The target is the archaeal flagellin N-terminal-like domain protein from Haloquadratum walsbyi.

Target sequence: MSGTAVLTSMAGCATIRDFTSDVALEEVNVFNMVDRQIKGSIEVVAPAGDIVIERTFELEHEQDQNIADVFGVTGEYVVNVELINTEIAGTSQAIKTVSIDDTNEQRIGAVLNTTQASEPIVIRVGTTPKDFLEVGN

Starting minibinder: PSEEEEIDAFLEEAFAEFRRERRGLSMSEIVQALLAAGQEKYPSVSASQLWRLVIRVLRRRRRRRRAAQ

Predicted complex (target, then binder):
Amino acid sequence: MSGTAVLTSMAGCATIRDFTSDVALEEVNVFNMVDRQIKGSIEVVAPAGDIVIERTFELEHEQDQNIADVFGVTGEYVVNVELINTEIAGTSQAIKTVSIDDTNEQRIGAVLNTTQASEPIVIRVGTTPKDFLEVGN
Amino acid sequence: PSEEEEIDAFLEEAFAEFRRERRGLSMSEIVQALLAAGQEKYPSVSASQLWRLVIRVLRRRRRRRRAAQ
Repeated sequence: MSGTAVLTSMAGCATIRDFTSDVALEEVNVFNMVDRQIKGSIEVVAPAGDIVIERTFELEHEQDQNIADVFGVTGEYVVNVELINTEIAGTSQAIKTVSIDDTNEQRIGAVLNTTQASEPIVIRVGTTPKDFLEVGN
Repeated sequence: PSEEEEIDAFLEEAFAEFRRERRGLSMSEIVQALLAAGQEKYPSVSASQLWRLVIRVLRRRRRRRRAAQ
């Protein structure tokens, strides 16, 4: 049952599940899609003004960090992501307000990438890994 | 007074003004408004430093509320 993430196609089918099928989301997630290690921090302010996340991350290419036990209520969350001693296309920080309307299904994702030069740090709401990792289109 | 103390005082007063004049603003709207006001008033200060000072205001006001109860 839990071996899906390690399976390789036997029949020469090139369709191996993309990396998104191996990601287990929690409530707040950081994904490094840049082809190098990125260090940074993430802070999240809950609707009542409490700082509910204050974490650092150090992620290799295609690694993610997942943080549970964040959403106590629905509402608007303010997310700050800062890169430490580095930039992606001249950007080292993003601050975004996102709405969580369903604390059981919705997740926050911060995606570090080079495919959207105008938005190297994407902060958004989604429910599945694909909602976050398809920004490379 | 240091620049940091000056900015802190400005943000604290701005928070109070937003709460008083714009009833119904969410905390997220107040945070964004404080960042915008700080950037306008102190354009040479980085967004990172303004974020830190806004967070300090939020923590201080929460502590005062708890102490008053």

All structures and shifts in binding described here are computed predictions, not measurements.

## Mutant 1: R65E

Problem. Binder R65, in helix 3, has no lasting contact with the target. Does reversing its charge with R65E matter?

Solution. The mutant is predicted to bind more tightly and becomes the baseline. E65 makes no lasting contact either, so contacts do not explain the gain. It may ease repulsion within the binder's arginine-rich tail.

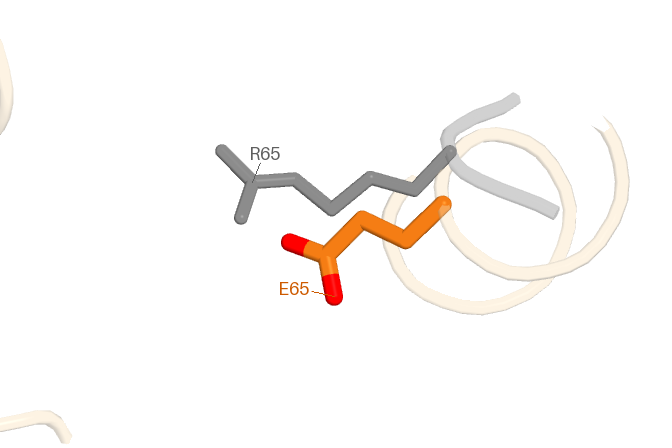
R65E, with the old side chain gray and the new one orange; target residues, blue in other close-ups, are too distant to appear. Only one of the repeated predictions is pictured each time, with dashes for its possible hydrogen bonds; the description keeps to bonds found in a majority of the models.

## Mutant 2: M27I

Problem. Binder M27, in helix 2, rests against target A48. What does the shorter, branched side chain of M27I do?

Solution. The calculation favors this change, and it is carried forward. I27 lies against target P47 and G49. A stiffer hydrophobic side chain may fit this loop of small residues better than flexible methionine.

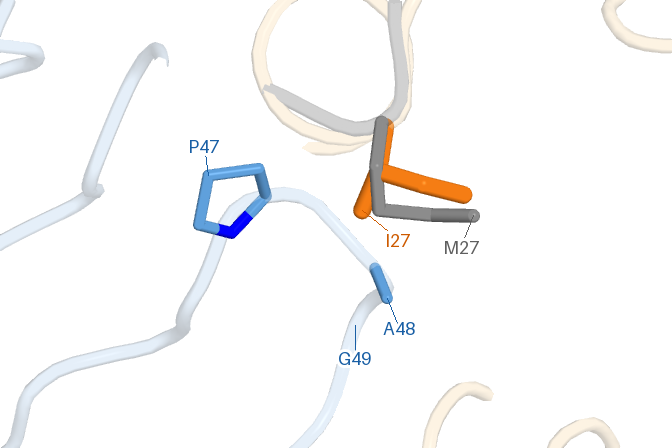
M27I beside target P47, A48 and G49.

## Mutant 3: R62K

Problem. In helix 3, binder R62 touches target G49 and forms a salt bridge with D50. How does R62K, which keeps the charge, compare?

Solution. It is predicted to be neutral, so the baseline keeps R62. K62 trades those contacts for a hydrogen bond to the backbone of target A48, apparently an even exchange.

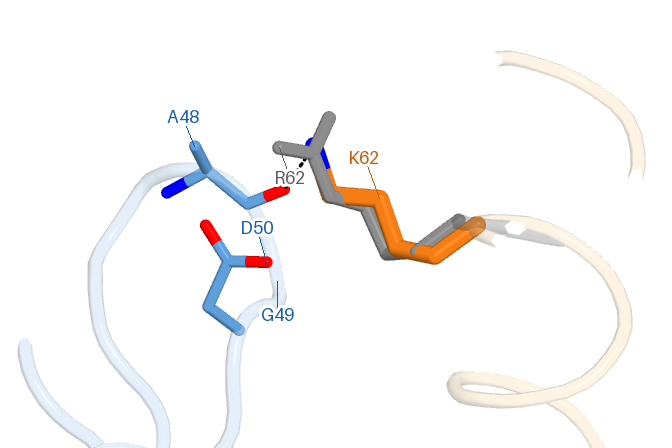
R62K with target A48, G49 and D50.

## Mutant 4: I55P

Problem. Binder I55 sits within helix 3 and makes hydrophobic contact with target I51. What follows from I55P?

Solution. The change is predicted to be strongly deleterious and is dropped. No reliable placement on the target emerges. Proline lacks the backbone NH needed for helical hydrogen bonding, so it probably distorts a helix that carries much of the interface.

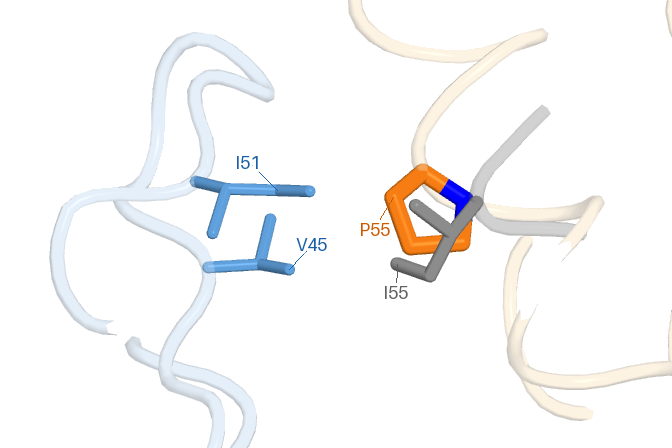
I55P with target V45 and I51.

## Mutant 5: S28R

Problem. Binder S28, in helix 2, sits against target E76 and hydrogen-bonds to it. How does S28R fare opposite this acidic strand residue?

Solution. This mutant is predicted to bind much more weakly, and S28 stays. R28 forms a salt bridge with target E76 and touches V78 and T97. However, binder S26 and Q32 lose their hydrogen bonds to target E76 and T97, and binder V31 leaves target V78. The long side chain probably crowds out its neighbours.

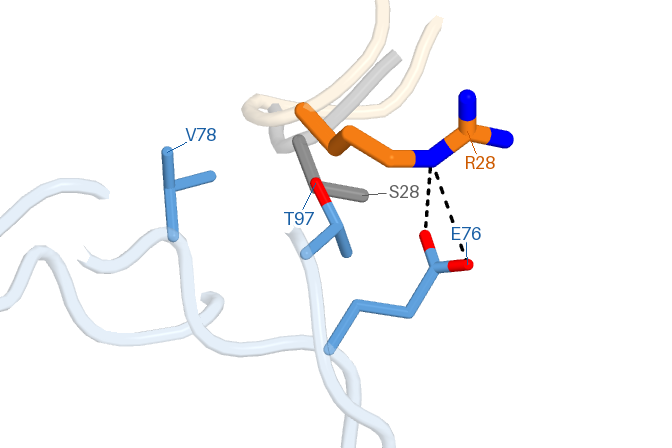
S28R among target E76, V78 and T97.

## Mutant 6: E3L + Q49T + R62A

Problem. Binder E3 (helix 1) and Q49 (helix 3) have no regular partners on the target, while R62 touches target G49 and pairs with D50. What is the effect of E3L + Q49T + R62A?

Solution. The set is disfavored by the calculation and is not kept. None of the new residues holds a target contact. Losing the grip of position 62 on the target loop is a plausible cause, though that change is not tested alone.

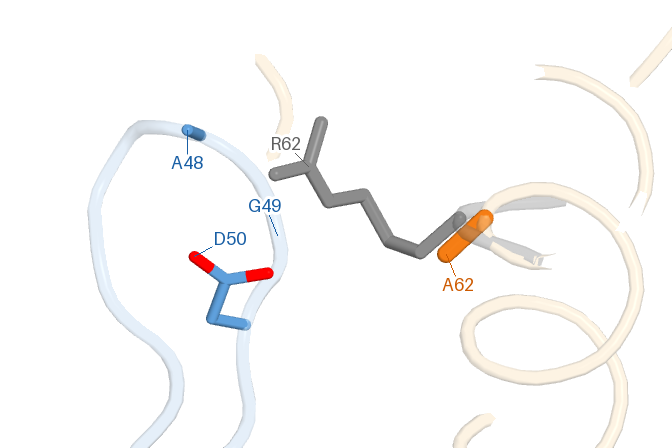
R62A with target A48, G49 and D50.

## Mutant 7: A47V + R61W + R62K

Problem. Along binder helix 3, A47 grazes target Q93, R61 hydrogen-bonds to the backbone of target A48, and R62 engages target G49 and D50. What happens with A47V + R61W + R62K?

Solution. The combination is predicted to be beneficial, and all three changes enter the baseline. The larger V47 settles against target Q93, while W61 only brushes target A48 and G49. K62 takes over the hydrogen bond to the A48 backbone, keeping the G49 contact and D50 salt bridge. Since R62K alone is predicted to be neutral, the gain probably needs at least one of the other changes.

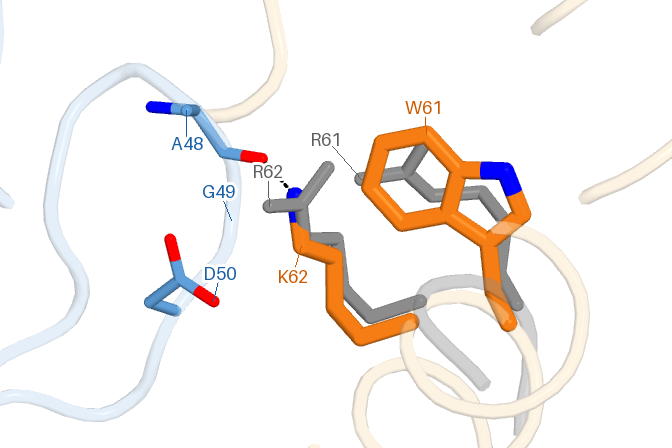
R62K and R61W near target A48, G49 and D50.

## Mutant 8: R59M

Problem. Binder R59, in helix 3, forms a salt bridge with E54 on a target strand. What comes of removing its charge with R59M?

Solution. Much weaker binding is predicted, so R59 remains. The binder is modelled in a different position, with M59 against target F31, M33, V111 and F132. The salt bridge may help hold the binder at its original site, and new hydrophobic contacts elsewhere need not mean improvement.

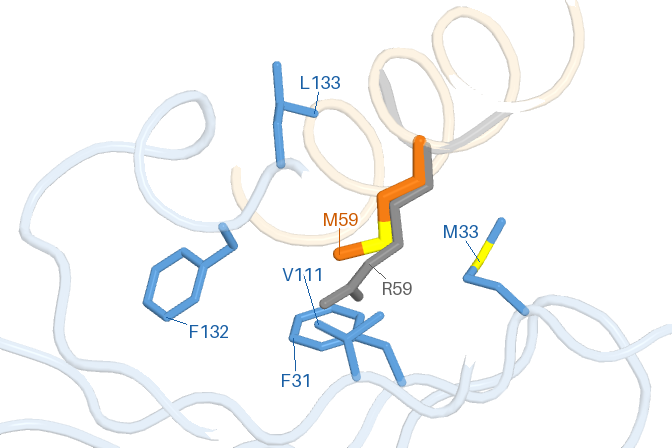
R59M with target F31, M33, V111, F132 and L133, the old binder overlaid on the new pose.

## Mutant 9: L58M

Problem. Binder L58, in helix 3, leans on the target strand residue V45. Does L58M, one hydrophobic residue for another, make a difference?

Solution. The mutant is predicted to bind more weakly and is set aside. M58 meets target G49 instead of V45, and binder R59 gains contact with target I51. Branched leucine probably covers the valine better than methionine does.

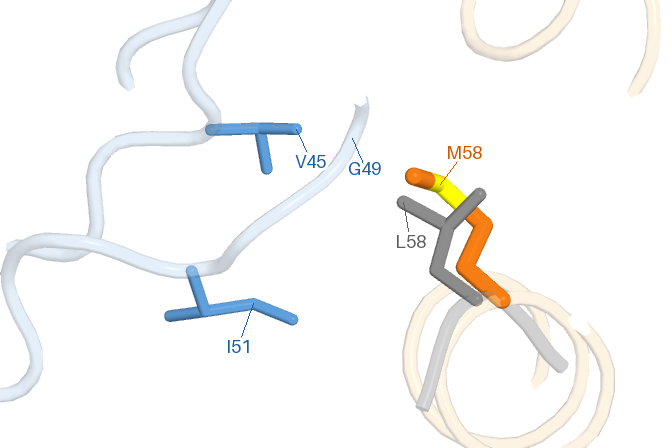
L58M with target V45, G49 and I51.

## Mutant 10: L35N + S48A + L58M

Problem. Binder L35, in helix 2, covers target I95. In helix 3, binder S48 hydrogen-bonds to target E82 and, through its backbone, to Q93, while L58 meets target V45. How does L35N + S48A + L58M fare?

Solution. The calculation strongly disfavors it, and the baseline stands. N35 hardly reaches target I95, the new alanine keeps only the backbone bond, and M58 again shifts to target G49. Binder S28 also loses target E76, and I27 moves from target P47 to A48. The drop exceeds that for L58M alone, suggesting an added cost from L35N, S48A or both.

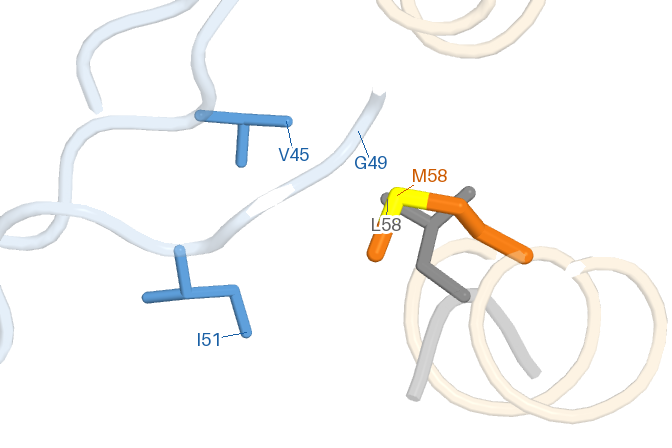
L58M in the combined mutant, with target V45, G49 and I51.

## Mutant 11: V31T + Q32N + L35Q

Problem. On binder helix 2, V31 and L35 touch target V78 and I95 respectively, and Q32 hydrogen-bonds to target T97. What does the more polar face of V31T + Q32N + L35Q do?

Solution. These changes are predicted to be deleterious together and are discarded. T31 has no stable contact, although N32 keeps the T97 bond and reaches V78, and Q35 still lies on I95. Binder S28 loses target E76, while S26 and I27 rearrange against target P47 and A48. The nonpolar strand residues probably prefer nonpolar partners, but no single change can be blamed.

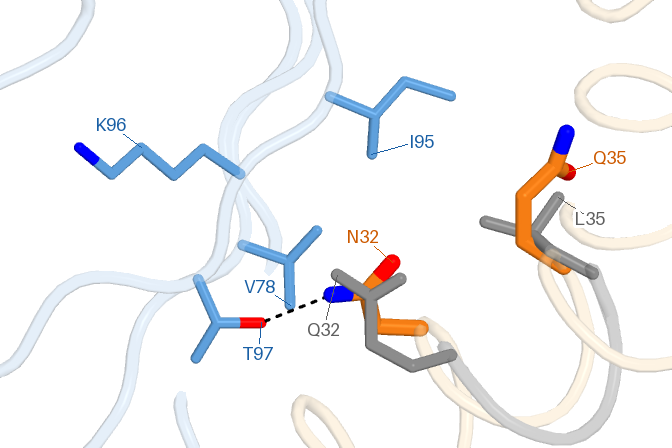
Q32N and L35Q with target V78, I95, K96 and T97.

## Mutant 12: W51Y

Problem. Binder W51, in helix 3, spreads over target E43, V45, V78, N80 and I95 and hydrogen-bonds to E43. What results from changing the aromatic ring with W51Y?

Solution. Binding is predicted to be far weaker, so W51 is retained. Y51 still touches target E43, N80 and I95, but loses both valines and the hydrogen bond. Tyrosine seems too narrow to span these strands, with its hydroxyl poorly placed to replace the indole NH.

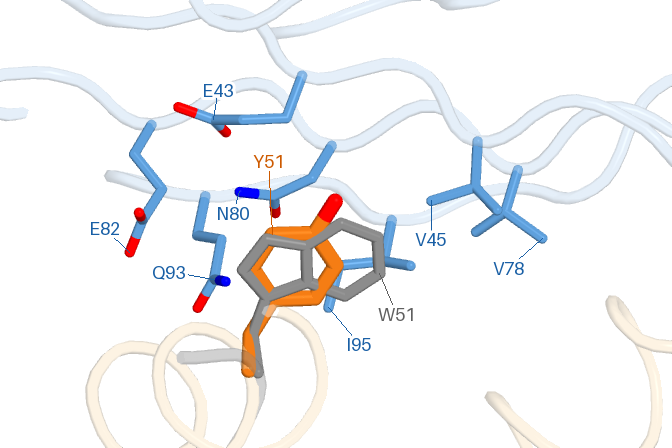
W51Y over target E43, V45, V78, N80, E82, Q93 and I95.

## Mutant 13: I27R + I55L + R59S

Problem. Binder I27, in helix 2, contacts target P47 and G49. In helix 3, I55 touches target I51 and R59 pairs with target E54. Where does I27R + I55L + R59S lead?

Solution. This mutant is heavily disfavored by the calculation and goes no further. Its placement is too uncertain to assign contacts. Putting a charge against the target loop and removing the partner of E54 could both hurt, but the effects cannot be separated.

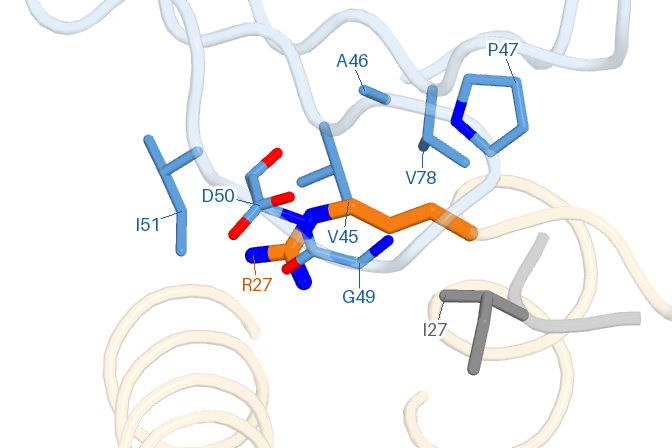
I27R overlaid on the earlier design's pose, with target V45, A46, P47, G49, D50, I51 and V78.

## Mutant 14: S48R

Problem. Early in helix 3, binder S48 hydrogen-bonds to target E82 and uses its backbone to bond with Q93. How does the long, positive side chain of S48R compare?

Solution. The mutant is predicted to bind about as tightly as the baseline, which keeps S48. R48 forms a salt bridge with target E82, hydrogen-bonds to S92 and the L83 backbone, and retains the Q93 bond. Binder V47, however, loses Q93. That loss and the cost of ordering a flexible arginine may cancel the gains.

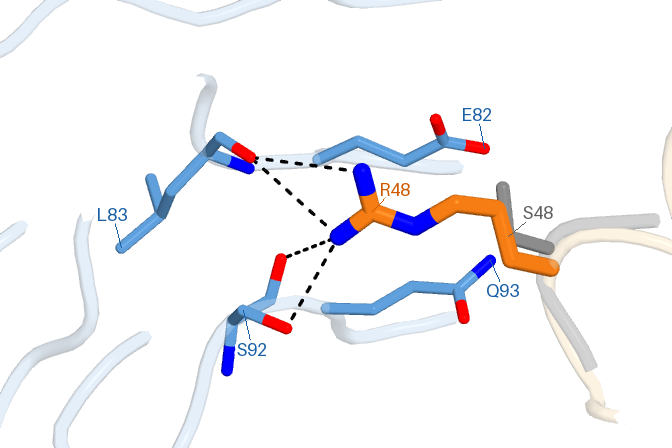
S48R with target E82, L83, S92 and Q93.

## Mutant 15: L58I + R59W + W61F

Problem. In binder helix 3, L58 touches target V45, R59 pairs with target E54, and W61 skims target A48 and G49. What does L58I + R59W + W61F do?

Solution. The set is predicted to be highly deleterious and is not adopted. The calculation finds no dependable bound arrangement. Loss of the E54 salt bridge is a likely contributor, given R59M, though the other changes may share responsibility.

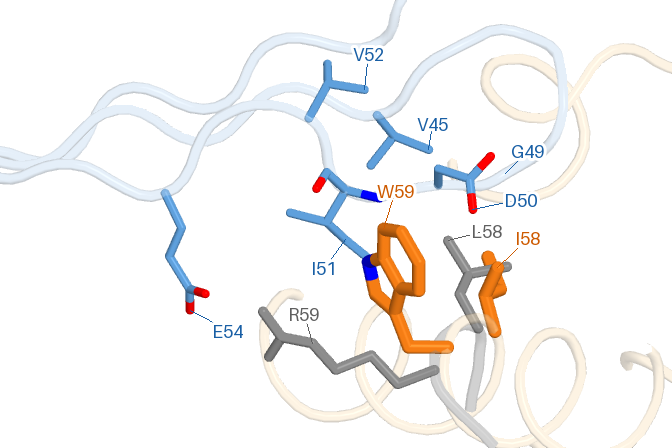
R59W and L58I overlaid on the earlier design's pose, with target V45, G49, D50, I51, V52 and E54.

## Mutant 16: S28N

Problem. Binder S28, in helix 2, touches and hydrogen-bonds to target E76. What about S28N, which is modestly larger and still uncharged?

Solution. It is predicted to bind much more weakly, leaving the baseline unchanged. N28 keeps the E76 bond and extends to target V78 and T97, while binder V31 loses V78. Arginine displaces the same contact, which suggests that size is the constraint here.

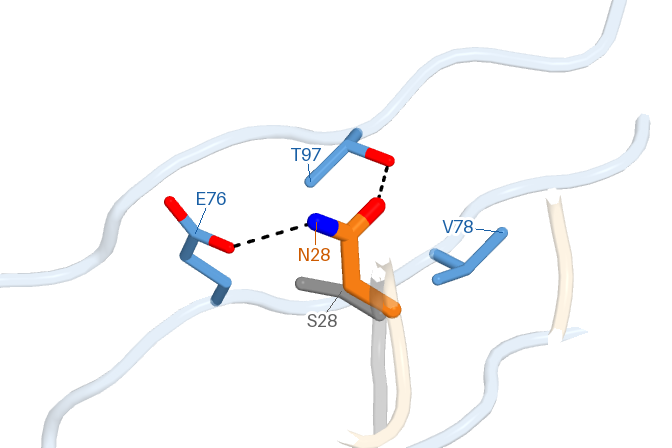
S28N among target E76, V78 and T97.

## Mutant 17: L35W

Problem. Binder L35, in helix 2, lies on target I95. What is the effect of a larger hydrophobic residue, as in L35W?

Solution. The calculation disfavors the change, so L35 stays. W35 still covers I95, but binder S28 loses target E76. Binder S26 now touches target P47, while I27 swaps its packing against P47 for a backbone hydrogen bond and meets target A48. The bulky ring may shift helix 2 out of its earlier fit.

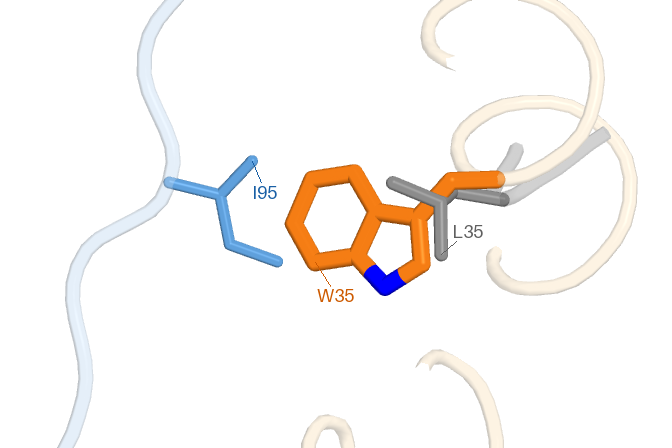
L35W beside target I95.

## What the target wants

The best design overall carries M27I + A47V + R61W + R62K + R65E. It is predicted to bind much more tightly than the starting design, and its interface is modelled with confidence.

Final sequence: PSEEEEIDAFLEEAFAEFRRERRGLSISEIVQALLAAGQEKYPSVSVSQLWRLVIRVLRRWKRRERAAQ

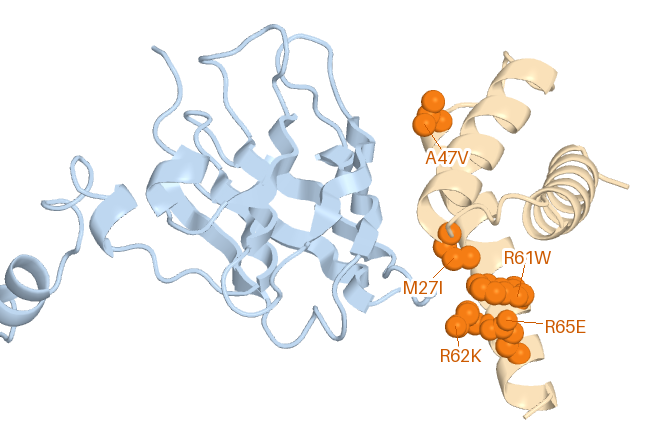
The final complex, with the target pale blue, the binder pale orange and side chains that differ from the start as orange spheres.

The predictions favor a binder that covers the target's nonpolar strand residues with closely fitting hydrophobic side chains. Binder W51 is central, spanning target V45, V78 and I95 while hydrogen-bonding to E43. Around it, leucine is favored at binder positions 35 and 58. Binder V31 and I55 complete the patch against target V78 and I51, though their needs are less clearly isolated.

At the edges, the calculation prefers a small serine at binder position 28, facing target E76, and arginine at 59, facing target E54. Binder S26 and Q32 add hydrogen bonds, and position 48 accepts serine or arginine opposite target E82. The target loop from P47 to D50 suits isoleucine at binder position 27 and probably a positive residue at 62. Binder V47, W61 and K62 are favored as a group, and E65 is favored without a lasting contact.

The predictions argue against enlarging binder residues 28 or 35, shrinking 51, placing proline within helix 3, removing the charge at 59, or making the hydrophobic face of helix 2 polar. They do not reward new contacts that push well-placed neighbours off the target.